Biochemist: What is the target?

Structural biologist: It is an RNA 2',3'-cyclic phosphodiesterase from Pseudomonadota. The site comprises an exposed strand edge, a neighboring helix and nearby loops. Every structure and binding outcome here is computed, with nothing measured.

Biochemist: The target sequence is: MRLFVALPIPDEVASTLWPLQGGVPGARWQKREQLHLTLRFIGEVDGHEMGLIDDALAGIMAPGFTLQLKATGSFGGNTPRDLWAGVAPNEKLSHLQKKIESACQRIGLESDGRRFTPHVTLARLKHAPFGAVGSWLTQYGLYASPEFEADSFCLYSSKLTTDGSIYRIEKEYPLYF

The starting minibinder, 67 residues long, is: MSEKEELKKEVKEAKKFKKKVDKLLKEKNIKGKVKIKVEDGIGIFVYKDEDEEEFKDYAEDEEELLQ

This is the structural model for those sequences.
């Protein structure tokens, strides 16, 4: 079972992202149910490992917080690989991410090794002209969502299909206000 | 090629893209900034001028990346 830890995107926020979808040849736009803010990628695990991960995540105590999506971006340099919405910097989000990383390492998972850049992937790109990506970034780079609360974080499973990834919430863990 | 040499190449590629997007912002009279970010690979992002205080420390220091 392929796992990752993420925050779900509320319907109200997802609705504000819908108008950004378009104008980039080679983009495969994420469906509303695919939108999420990844906190930690885990990868393929068995049922025993999933049980260890569940126990570790359930032990996390962290405050709830308010988030806002802001800005647009693209990874891949001059060969763009994706389009994403950014997240206004938030210390409580960063602290939660560190707790999740530490909990995963305590049960034997390797460090991800990557810096945490919170973002919501909007599209995957294949052969997208970088001029079209640049135009999209400028047109929507001033995007800001409504503020929304993170009152929980989730353990997701993913399954790759010919039509993209299917995500399921396997567990949900509370955050405290 | 070492990890540092690969990063320098990617930074140079990202700076080229950043420069093109900076030019587009100016041509369209859009009040925003383009910055470099390193996470899962290197990339660029765009934010409003009015959000500068939120994002000024979020961007990578381009000089440090090239050292």
């Amino acid at each position: 079972m392929r796992l990752f830890v993420a925050l779900p995107i509320p319907d109200e926020v997802a609705s504000t992202l819908w108008p950004l979808q378009g104008g980039v040849p080679g983009a495969r736009w994420q469906k509303r149910e695919q939108l999420h803010l990844t906190l930690r990628f885990i990868g393929e695990v068995d049922g025993h490992e999933m049980g260890l991960i569940d126990d570790a995540l359930a032990g996390i105590m962290a405050p709830g917080f308010t988030l806002q999506l802001k800005a647009t971006g693209s990874f891949g340099g001059n060969t763009p690989r994706d389009l994403w919405a950014g997240v206004a910097p938030n210390e409580k989000l960063s602290h939660l991410q560190k707790k999740i990383e530490s909990a995963c390492q305590r049960i034997g998972l390797e460090s991800d090794g990557r810096r945490f850049t919170p973002h919501v992937t909007l599209a995957r790109l294949k052969h997208a002209p970088f001029g079209a990506v640049g135009s999209w970034l400028t047109q929507y780079g001033l995007y800001a969502s409504p503020e929304f609360e993170a009152d929980s974080f989730c353990l997701y499973s993913s399954k790759l299909t010919t039509d993209g990834s299917i995500y399921r919430i396997e567990k949900e863990y509370p955050l405290y206000f | 090629m070492s990890e540092k040499e690969e990063l320098k190449k990617e930074v140079k590629e990202a700076k080229k893209f950043k420069k093109k997007v900076d030019k587009l912002l100016k041509e369209k009279n859009i009040k925003g900034k383009v910055k470099i970010k390193v996470e899962d690979g290197i990339g660029i992002f765009v934010y409003k001028d009015e959000d500068e205080e939120e994002f000024k420390d979020y961007a990578e220091d381009e000089e440090e990346l090239l050292q």

What do the binder edits Asp40Phe and Glu60Leu do?

Structural biologist: These loop residues form salt bridges with target Arg114 and Arg115, respectively. The mutant ranks worse and has no reliable placement, perhaps because hydrophobic side chains cannot pair with those charges.

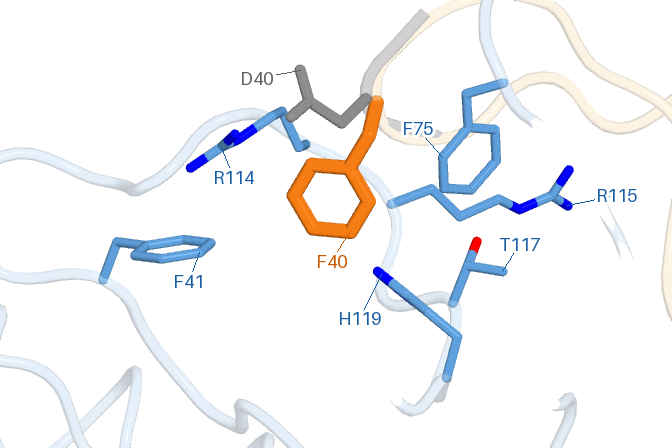
Asp40Phe near target Phe75, Arg114 and Arg115, with the old side chain gray, the new one orange and target residues blue. Throughout, dashed lines are the polar contacts of just the one model drawn; the text counts only contacts that most of the models share.

Biochemist: What about Asp40Ala, Ile42Val and Phe45Tyr?

Structural biologist: Asp40 pairs with target Arg114. In the binder's second strand, Ile42 makes backbone hydrogen bonds with target Gly76 and Gly77, and Phe45 rests against target Trp84. The calculation disfavors this mutant. Its pose is uncertain; losing the acid may contribute.

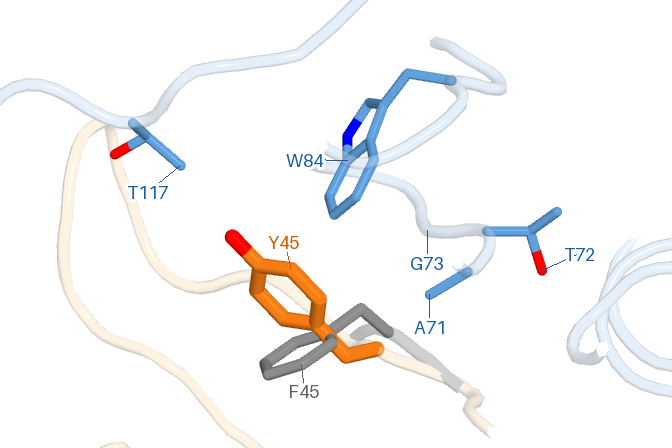
Phe45Tyr beside target Thr72, Gly73 and Trp84.

Biochemist: And Phe17Met, Asp40Glu and Val46Glu?

Structural biologist: Phe17, in the first helix, covers target Pro80, Phe130, Val133, Gly134 and Leu137. Asp40 meets target Arg114, while Val46 pairs with the backbone of target Thr72 and touches Leu137 and Gly141. This ranks far worse, with no dependable pose. Placing a charge against a hydrophobic patch is one plausible cause.

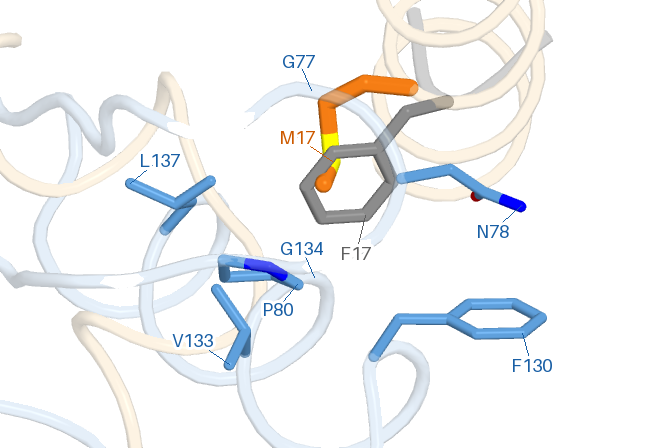
Phe17Met, overlaid on the parent's pose, near target Pro80, Phe130 and Leu137.

Biochemist: How do Ile44Leu and Lys48Leu fare?

Structural biologist: Both sit in the second strand. Ile44 bonds to the backbone of target Ser74 and contacts Leu137; Lys48 lies against target Leu142. The pair is predicted to impair binding, and the placement becomes unclear. Leucine's weaker preference for strands, relative to isoleucine, could matter.

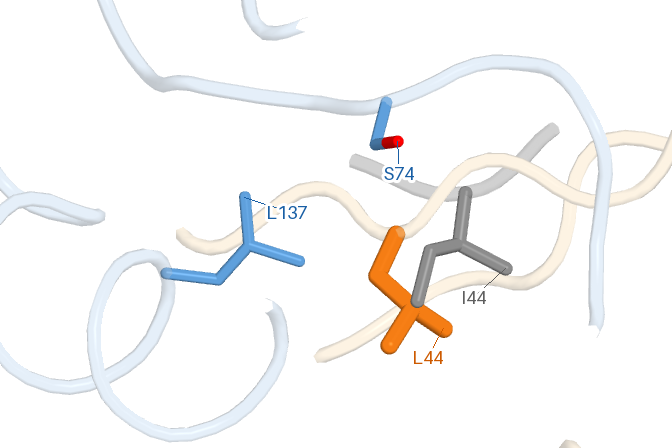
Ile44Leu beside target Ser74 and Leu137.

Biochemist: What about Lys28Gln with Asp40Glu?

Structural biologist: Lys28, in the first helix, grazes target Ser135 and Thr138, and Asp40 pairs with target Arg114. The mutant ranks worse, so the starting design remains the parent sequence. Without a trustworthy pose, the contacts cannot explain why.

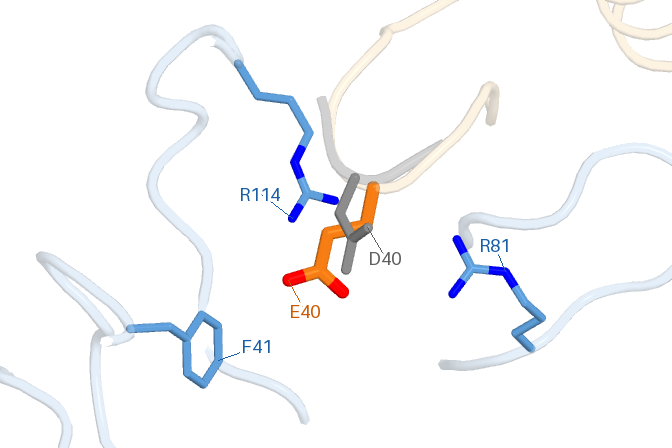
Asp40Glu near target Phe41, Arg81 and Arg114.

Biochemist: And Ile42Val alone?

Structural biologist: Ile42 pairs through its backbone with target Gly76 and Gly77. This edit ranks better and enters the parent sequence. Valine keeps the same bonds with a smaller side chain, so the contacts leave the gain unexplained.

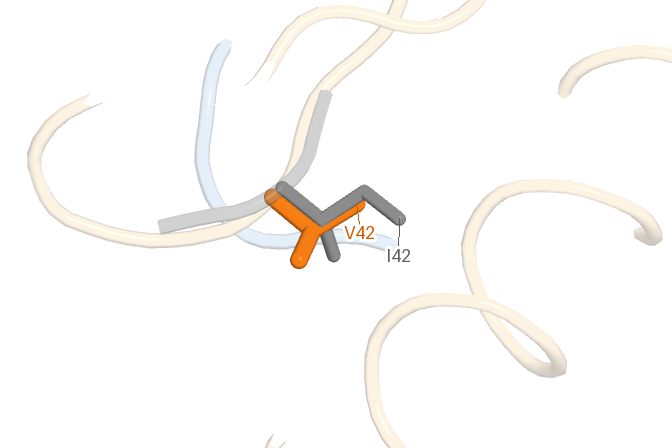
Ile42Val, with no target residue close enough to draw.

Biochemist: What happens with Lys16Glu and Glu39Gly?

Structural biologist: Lys16, in the first helix, has no lasting target contact; loop residue Glu39 lies against target Phe75 and Thr117. The mutant ranks far better, and both edits carry forward. Glu16 brushes target Asn78, and Gly39 only skims the old partners. Binder Glu13 gains contact with target Gly77 and a hydrogen bond to Asn78's backbone, although binder Asp40 nears the like-charged target Asp82. Glycine may let the loop turn more easily, but neither edit is isolated here.

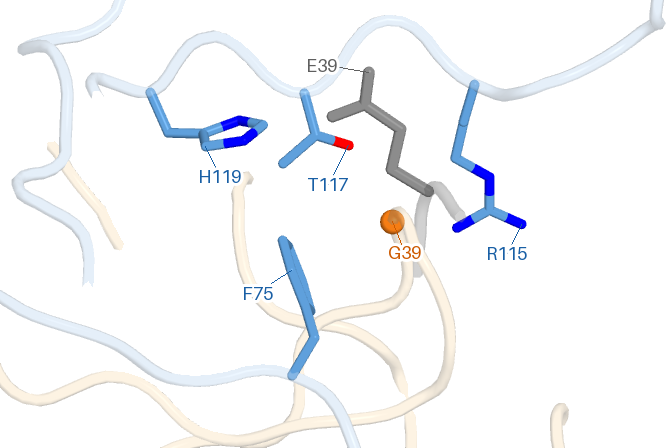
Glu39Gly near target Phe75, Arg115 and Thr117.

Biochemist: What does Asp51Glu do?

Structural biologist: Asp51, in a loop, forms a salt bridge with target Lys70. The ranking is about the same, and the parent sequence stays. Glutamate preserves the bridge, suggesting that either length of acid serves.

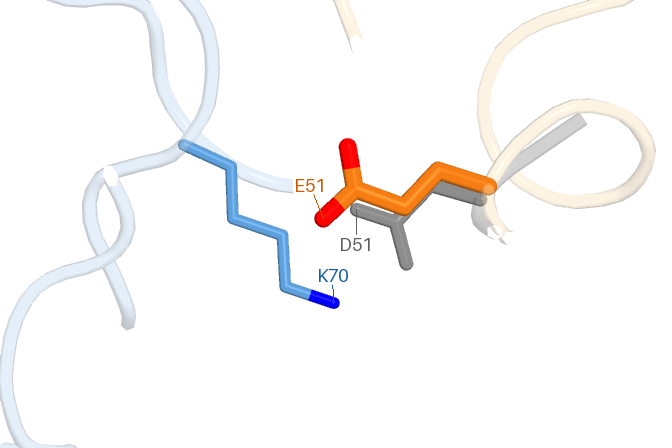
Asp51Glu beside target Lys70.

Biochemist: And Phe45Tyr with Lys48Arg?

Structural biologist: Phe45 contacts target Trp84, and Lys48 target Leu142. The calculation shows no real preference, so neither edit is kept. Both contacts persist, though Arg48 approaches the positive target Lys70 and binder Glu13 loses its bond to target Asn78. These conservative replacements appear tolerated together.

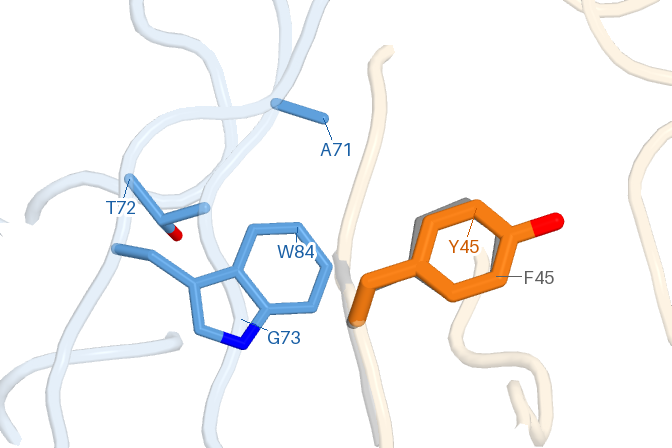
Phe45Tyr near target Ala71, Thr72 and Trp84.

Biochemist: How about Leu24Phe and Phe45His?

Structural biologist: Leu24, in the first helix, touches target Thr138, and Phe45 meets target Trp84. The calculation strongly disfavors this mutant. Both contacts survive and Phe24 also reaches target Ser135, but binder Ile30 loses target Thr138 and Leu142. The bulkier Phe24 may displace it, or the more polar histidine may suit tryptophan poorly.

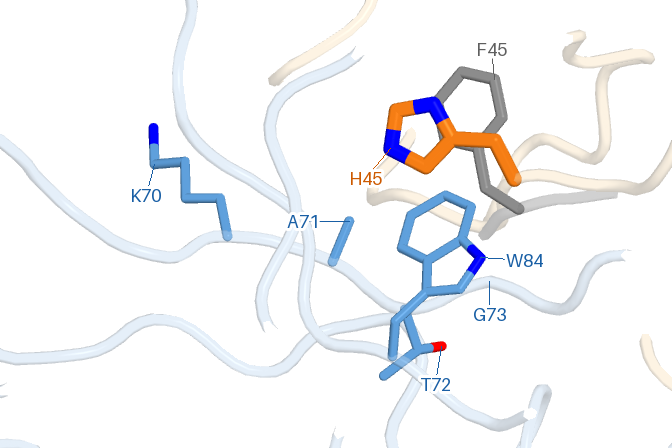
Phe45His near target Lys70, Thr72 and Trp84.

Biochemist: What about Asp40Glu, Ile44Phe and Glu54Lys?

Structural biologist: Asp40 now sits by target Phe75 and Asp82, and Ile44 by target Ser74 and Leu137. Glu54, in the second helix, bridges to target Lys70 and touches Pro89. The mutant ranks far worse. Glu40 gains a salt bridge with target Arg124 and Phe44 retains its partners, but Lys54 now faces target Lys70 with a like charge. Repulsion there, or crowding by the new ring, may outweigh the added bridge.

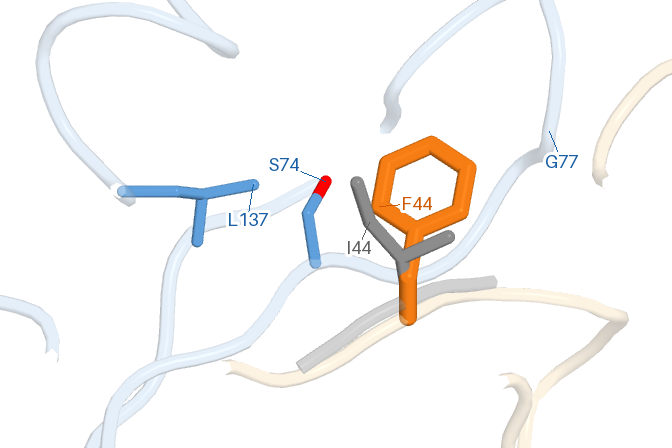
Ile44Phe beside target Ser74, Gly77 and Leu137.

Biochemist: And Val21Gln, Ile44Gln and Asp51Tyr?

Structural biologist: Val21, in the first helix, rests on target Gly134; Ile44 meets target Ser74 and Leu137; Asp51 pairs with target Lys70. These edits are predicted to impair binding greatly, and no convincing pose emerges. Making hydrophobic positions polar and removing the acid could both contribute.

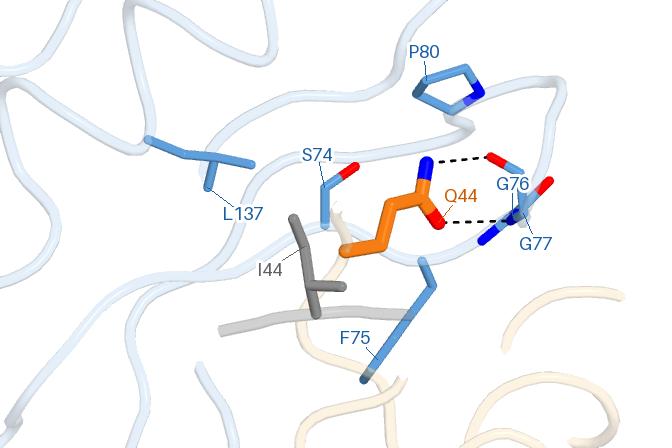
Ile44Gln near target Ser74, Pro80 and Leu137.

Biochemist: What of Glu16Lys, Gly32Ala and Lys48Pro?

Structural biologist: Glu16 brushes target Asn78. Gly32, in the first strand, grazes target Leu142, which Lys48 also contacts. The ranking hardly moves, leaving the parent sequence in place. Those contacts remain, although binder Glu13 loses its contact with target Gly77 and its bond to Asn78. Restoring Lys16 without evident cost hints that Gly39 matters more in the earlier pair.

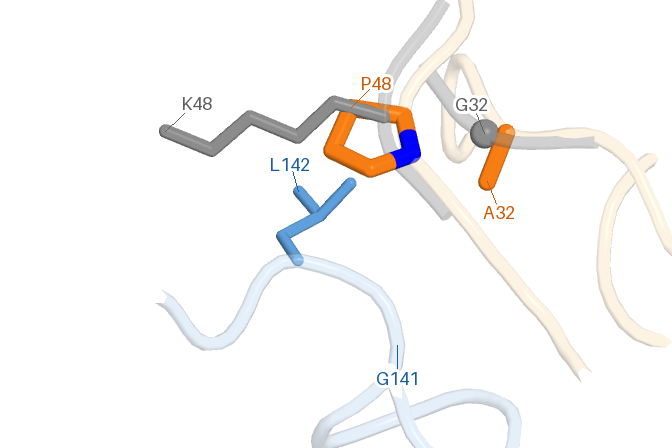
Lys48Pro and Gly32Ala near target Gly141 and Leu142.

Biochemist: How do Lys28Tyr, Gly39Phe and Ile44Glu fare?

Structural biologist: Lys28 lightly touches target Thr138, Gly39 skims target Phe75 and Thr117, and Ile44 meets target Ser74 and Leu137. This mutant ranks far worse and cannot be placed reliably. Burying a charge at the strand junction or losing glycine's flexibility might explain it.

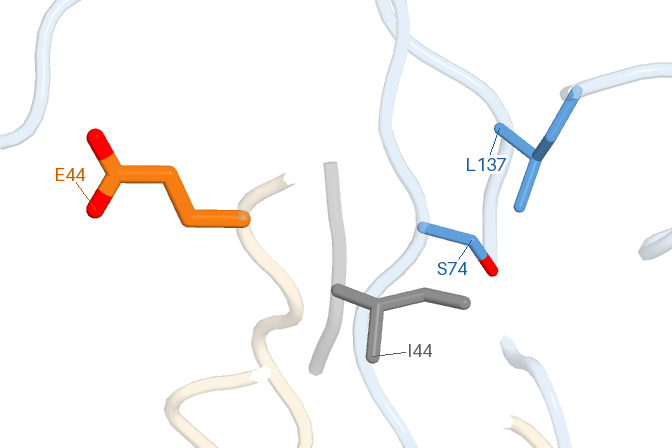
Ile44Glu, overlaid on the parent's pose, beside target Ser74 and Leu137.

Biochemist: And Phe17Leu, Lys20Phe and Ile44Val?

Structural biologist: Phe17 covers the target patch spanning Pro80, Phe130 and Leu137. Lys20, a helical turn away, touches target Phe130, and Ile44 meets target Ser74 and Leu137. The calculation favors this mutant, which becomes the parent sequence. Leu17 keeps only target Phe130 and Leu137, while Phe20 spreads over target Phe130, Gly131 and Gly134. Val44 retains its backbone pairing but leaves target Leu137, which binder Val21 now contacts. A ring may fit well over the flat surface those glycines provide, though the edits share the credit.

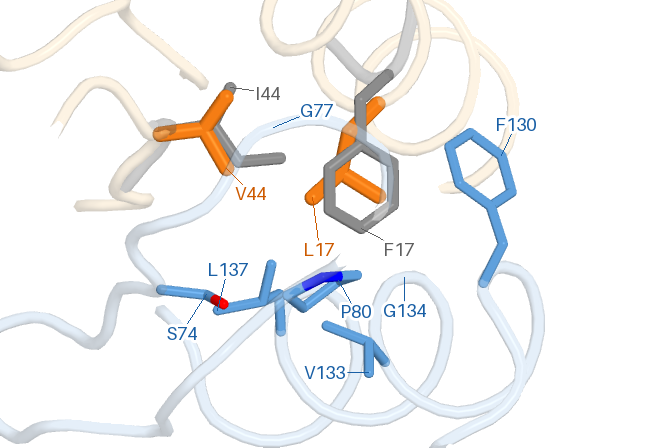
Phe17Leu and Ile44Val near target Ser74, Pro80, Phe130 and Leu137.

Biochemist: What does Asp51Arg do?

Structural biologist: Asp51 holds its salt bridge with target Lys70. The mutant ranks far worse. Arginine puts a positive charge beside that lysine, and hydrogen bonds from binder Val42 to target Gly77 and binder Tyr58 to target Pro118 disappear. Since glutamate is tolerated here, negative charge is probably what counts.

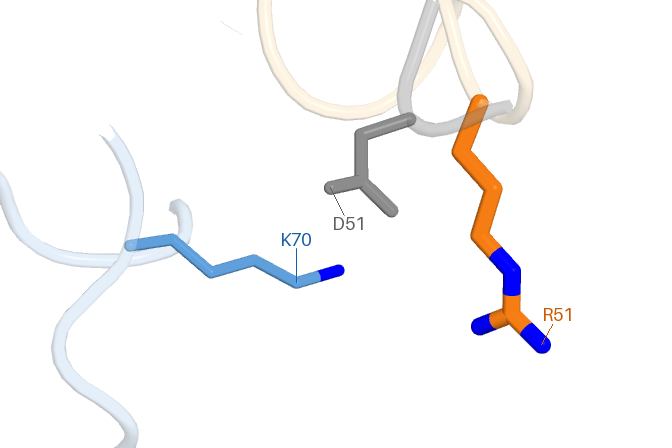
Asp51Arg beside target Lys70.

Biochemist: What about Leu7Phe, Val38Leu and Glu60Phe?

Structural biologist: Leu7, in the first helix, has no persistent target partner. Val38, in the first strand, bonds through its backbone to target Thr117, and Glu60 bridges to target Arg115. The combination is predicted to improve binding and carries forward. Leu38 keeps the bond and leans against target Arg115, while neither phenylalanine engages the target steadily. Binder Lys37 gains target Phe75 and Trp84, and binder Tyr58 gains target Pro89 but loses its bond to Pro118. The added packing may outweigh the lost polar contacts.

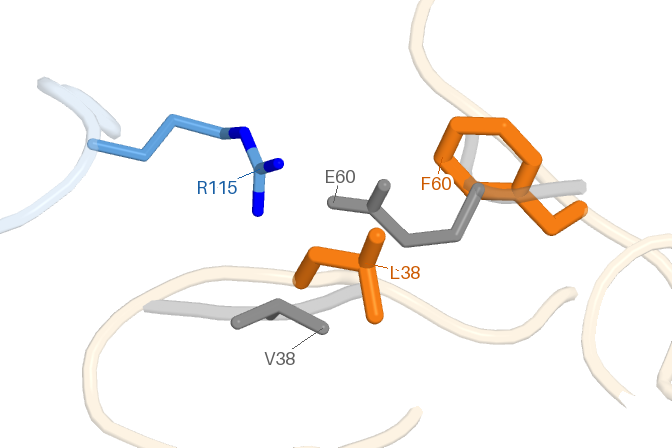
Val38Leu and Glu60Phe shown with target Arg115.

Biochemist: And Glu16Lys, Lys37Val and Lys48Pro?

Structural biologist: Glu16 now contacts target Asn78 and Phe130; Lys37, in the first strand, lies along target Phe75, Trp84 and Thr117; Lys48 meets target Leu142. Predicted binding is essentially unchanged, so the parent sequence stays. Lys16 and Pro48 keep their positions' partners, and Val37 retains only target Trp84. New contacts, including binder Phe55 with target Val87, may compensate.

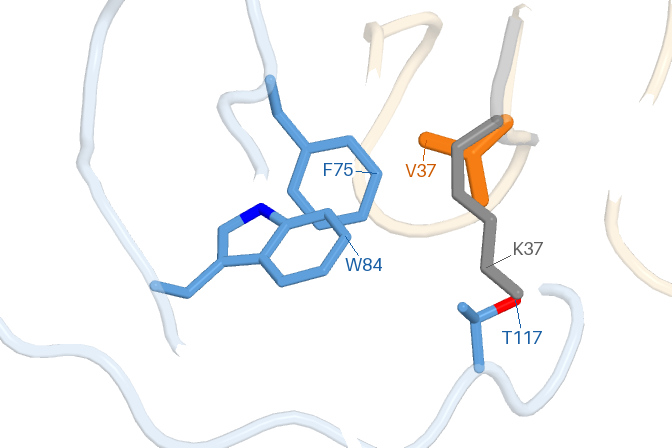
Lys37Val near target Phe75, Trp84 and Thr117.

Biochemist: Which design ranks best overall?

Structural biologist: The one carrying Leu7Phe, Lys16Glu, Phe17Leu, Lys20Phe, Val38Leu, Glu39Gly, Ile42Val, Ile44Val and Glu60Phe. It ranks far better than the start, with a confidently predicted interface.

Its sequence is: MSEKEEFKKEVKEAKELKKFVDKLLKEKNIKGKVKIKLGDGVGVFVYKDEDEEEFKDYAFDEEELLQ

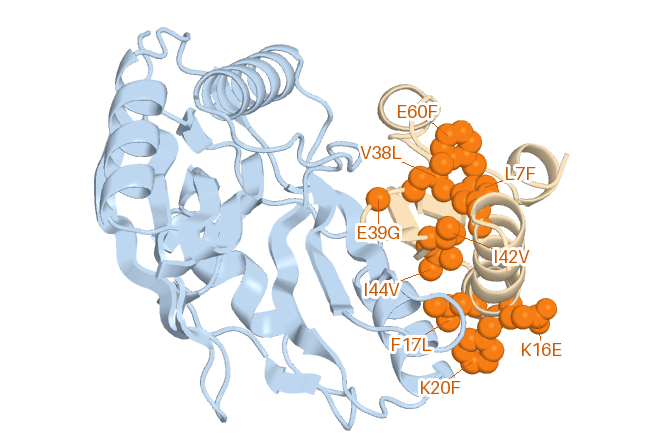
The whole final complex, with the target pale blue, the binder pale orange and side chains that differ from the start as orange spheres.

Biochemist: So what does this target want from a binder?

Structural biologist: The predictions favor a strand whose backbone pairs with target Gly76, Ser74 and Thr72, using compact, beta-branched hydrophobic residues at binder positions 42, 44 and 46. A phenylalanine or tyrosine ring at binder position 45 sits against target Trp84. Alongside, hydrophobic binder residues 17, 20, 21, 24, 25 and 30 cover the target surface from Phe130 to Leu142.

They also favor acids at binder positions 51 and 54, facing target Lys70, with the clearest evidence at 51. Binder Leu38 and Gly39 suit the region around target Arg115 and Thr117, although each arrives with other edits. Binder positions 16, 37 and 48 appear more forgiving.

The calculation argues against positive charge at binder positions 51 or 54, polar or bulky residues at 44, and charge at 46. Every mutant replacing binder Asp40 also ranks worse, as does Leu24Phe with Phe45His. Apart from Asp51Arg, these warnings come from combined edits, so the blame on any one position remains an inference.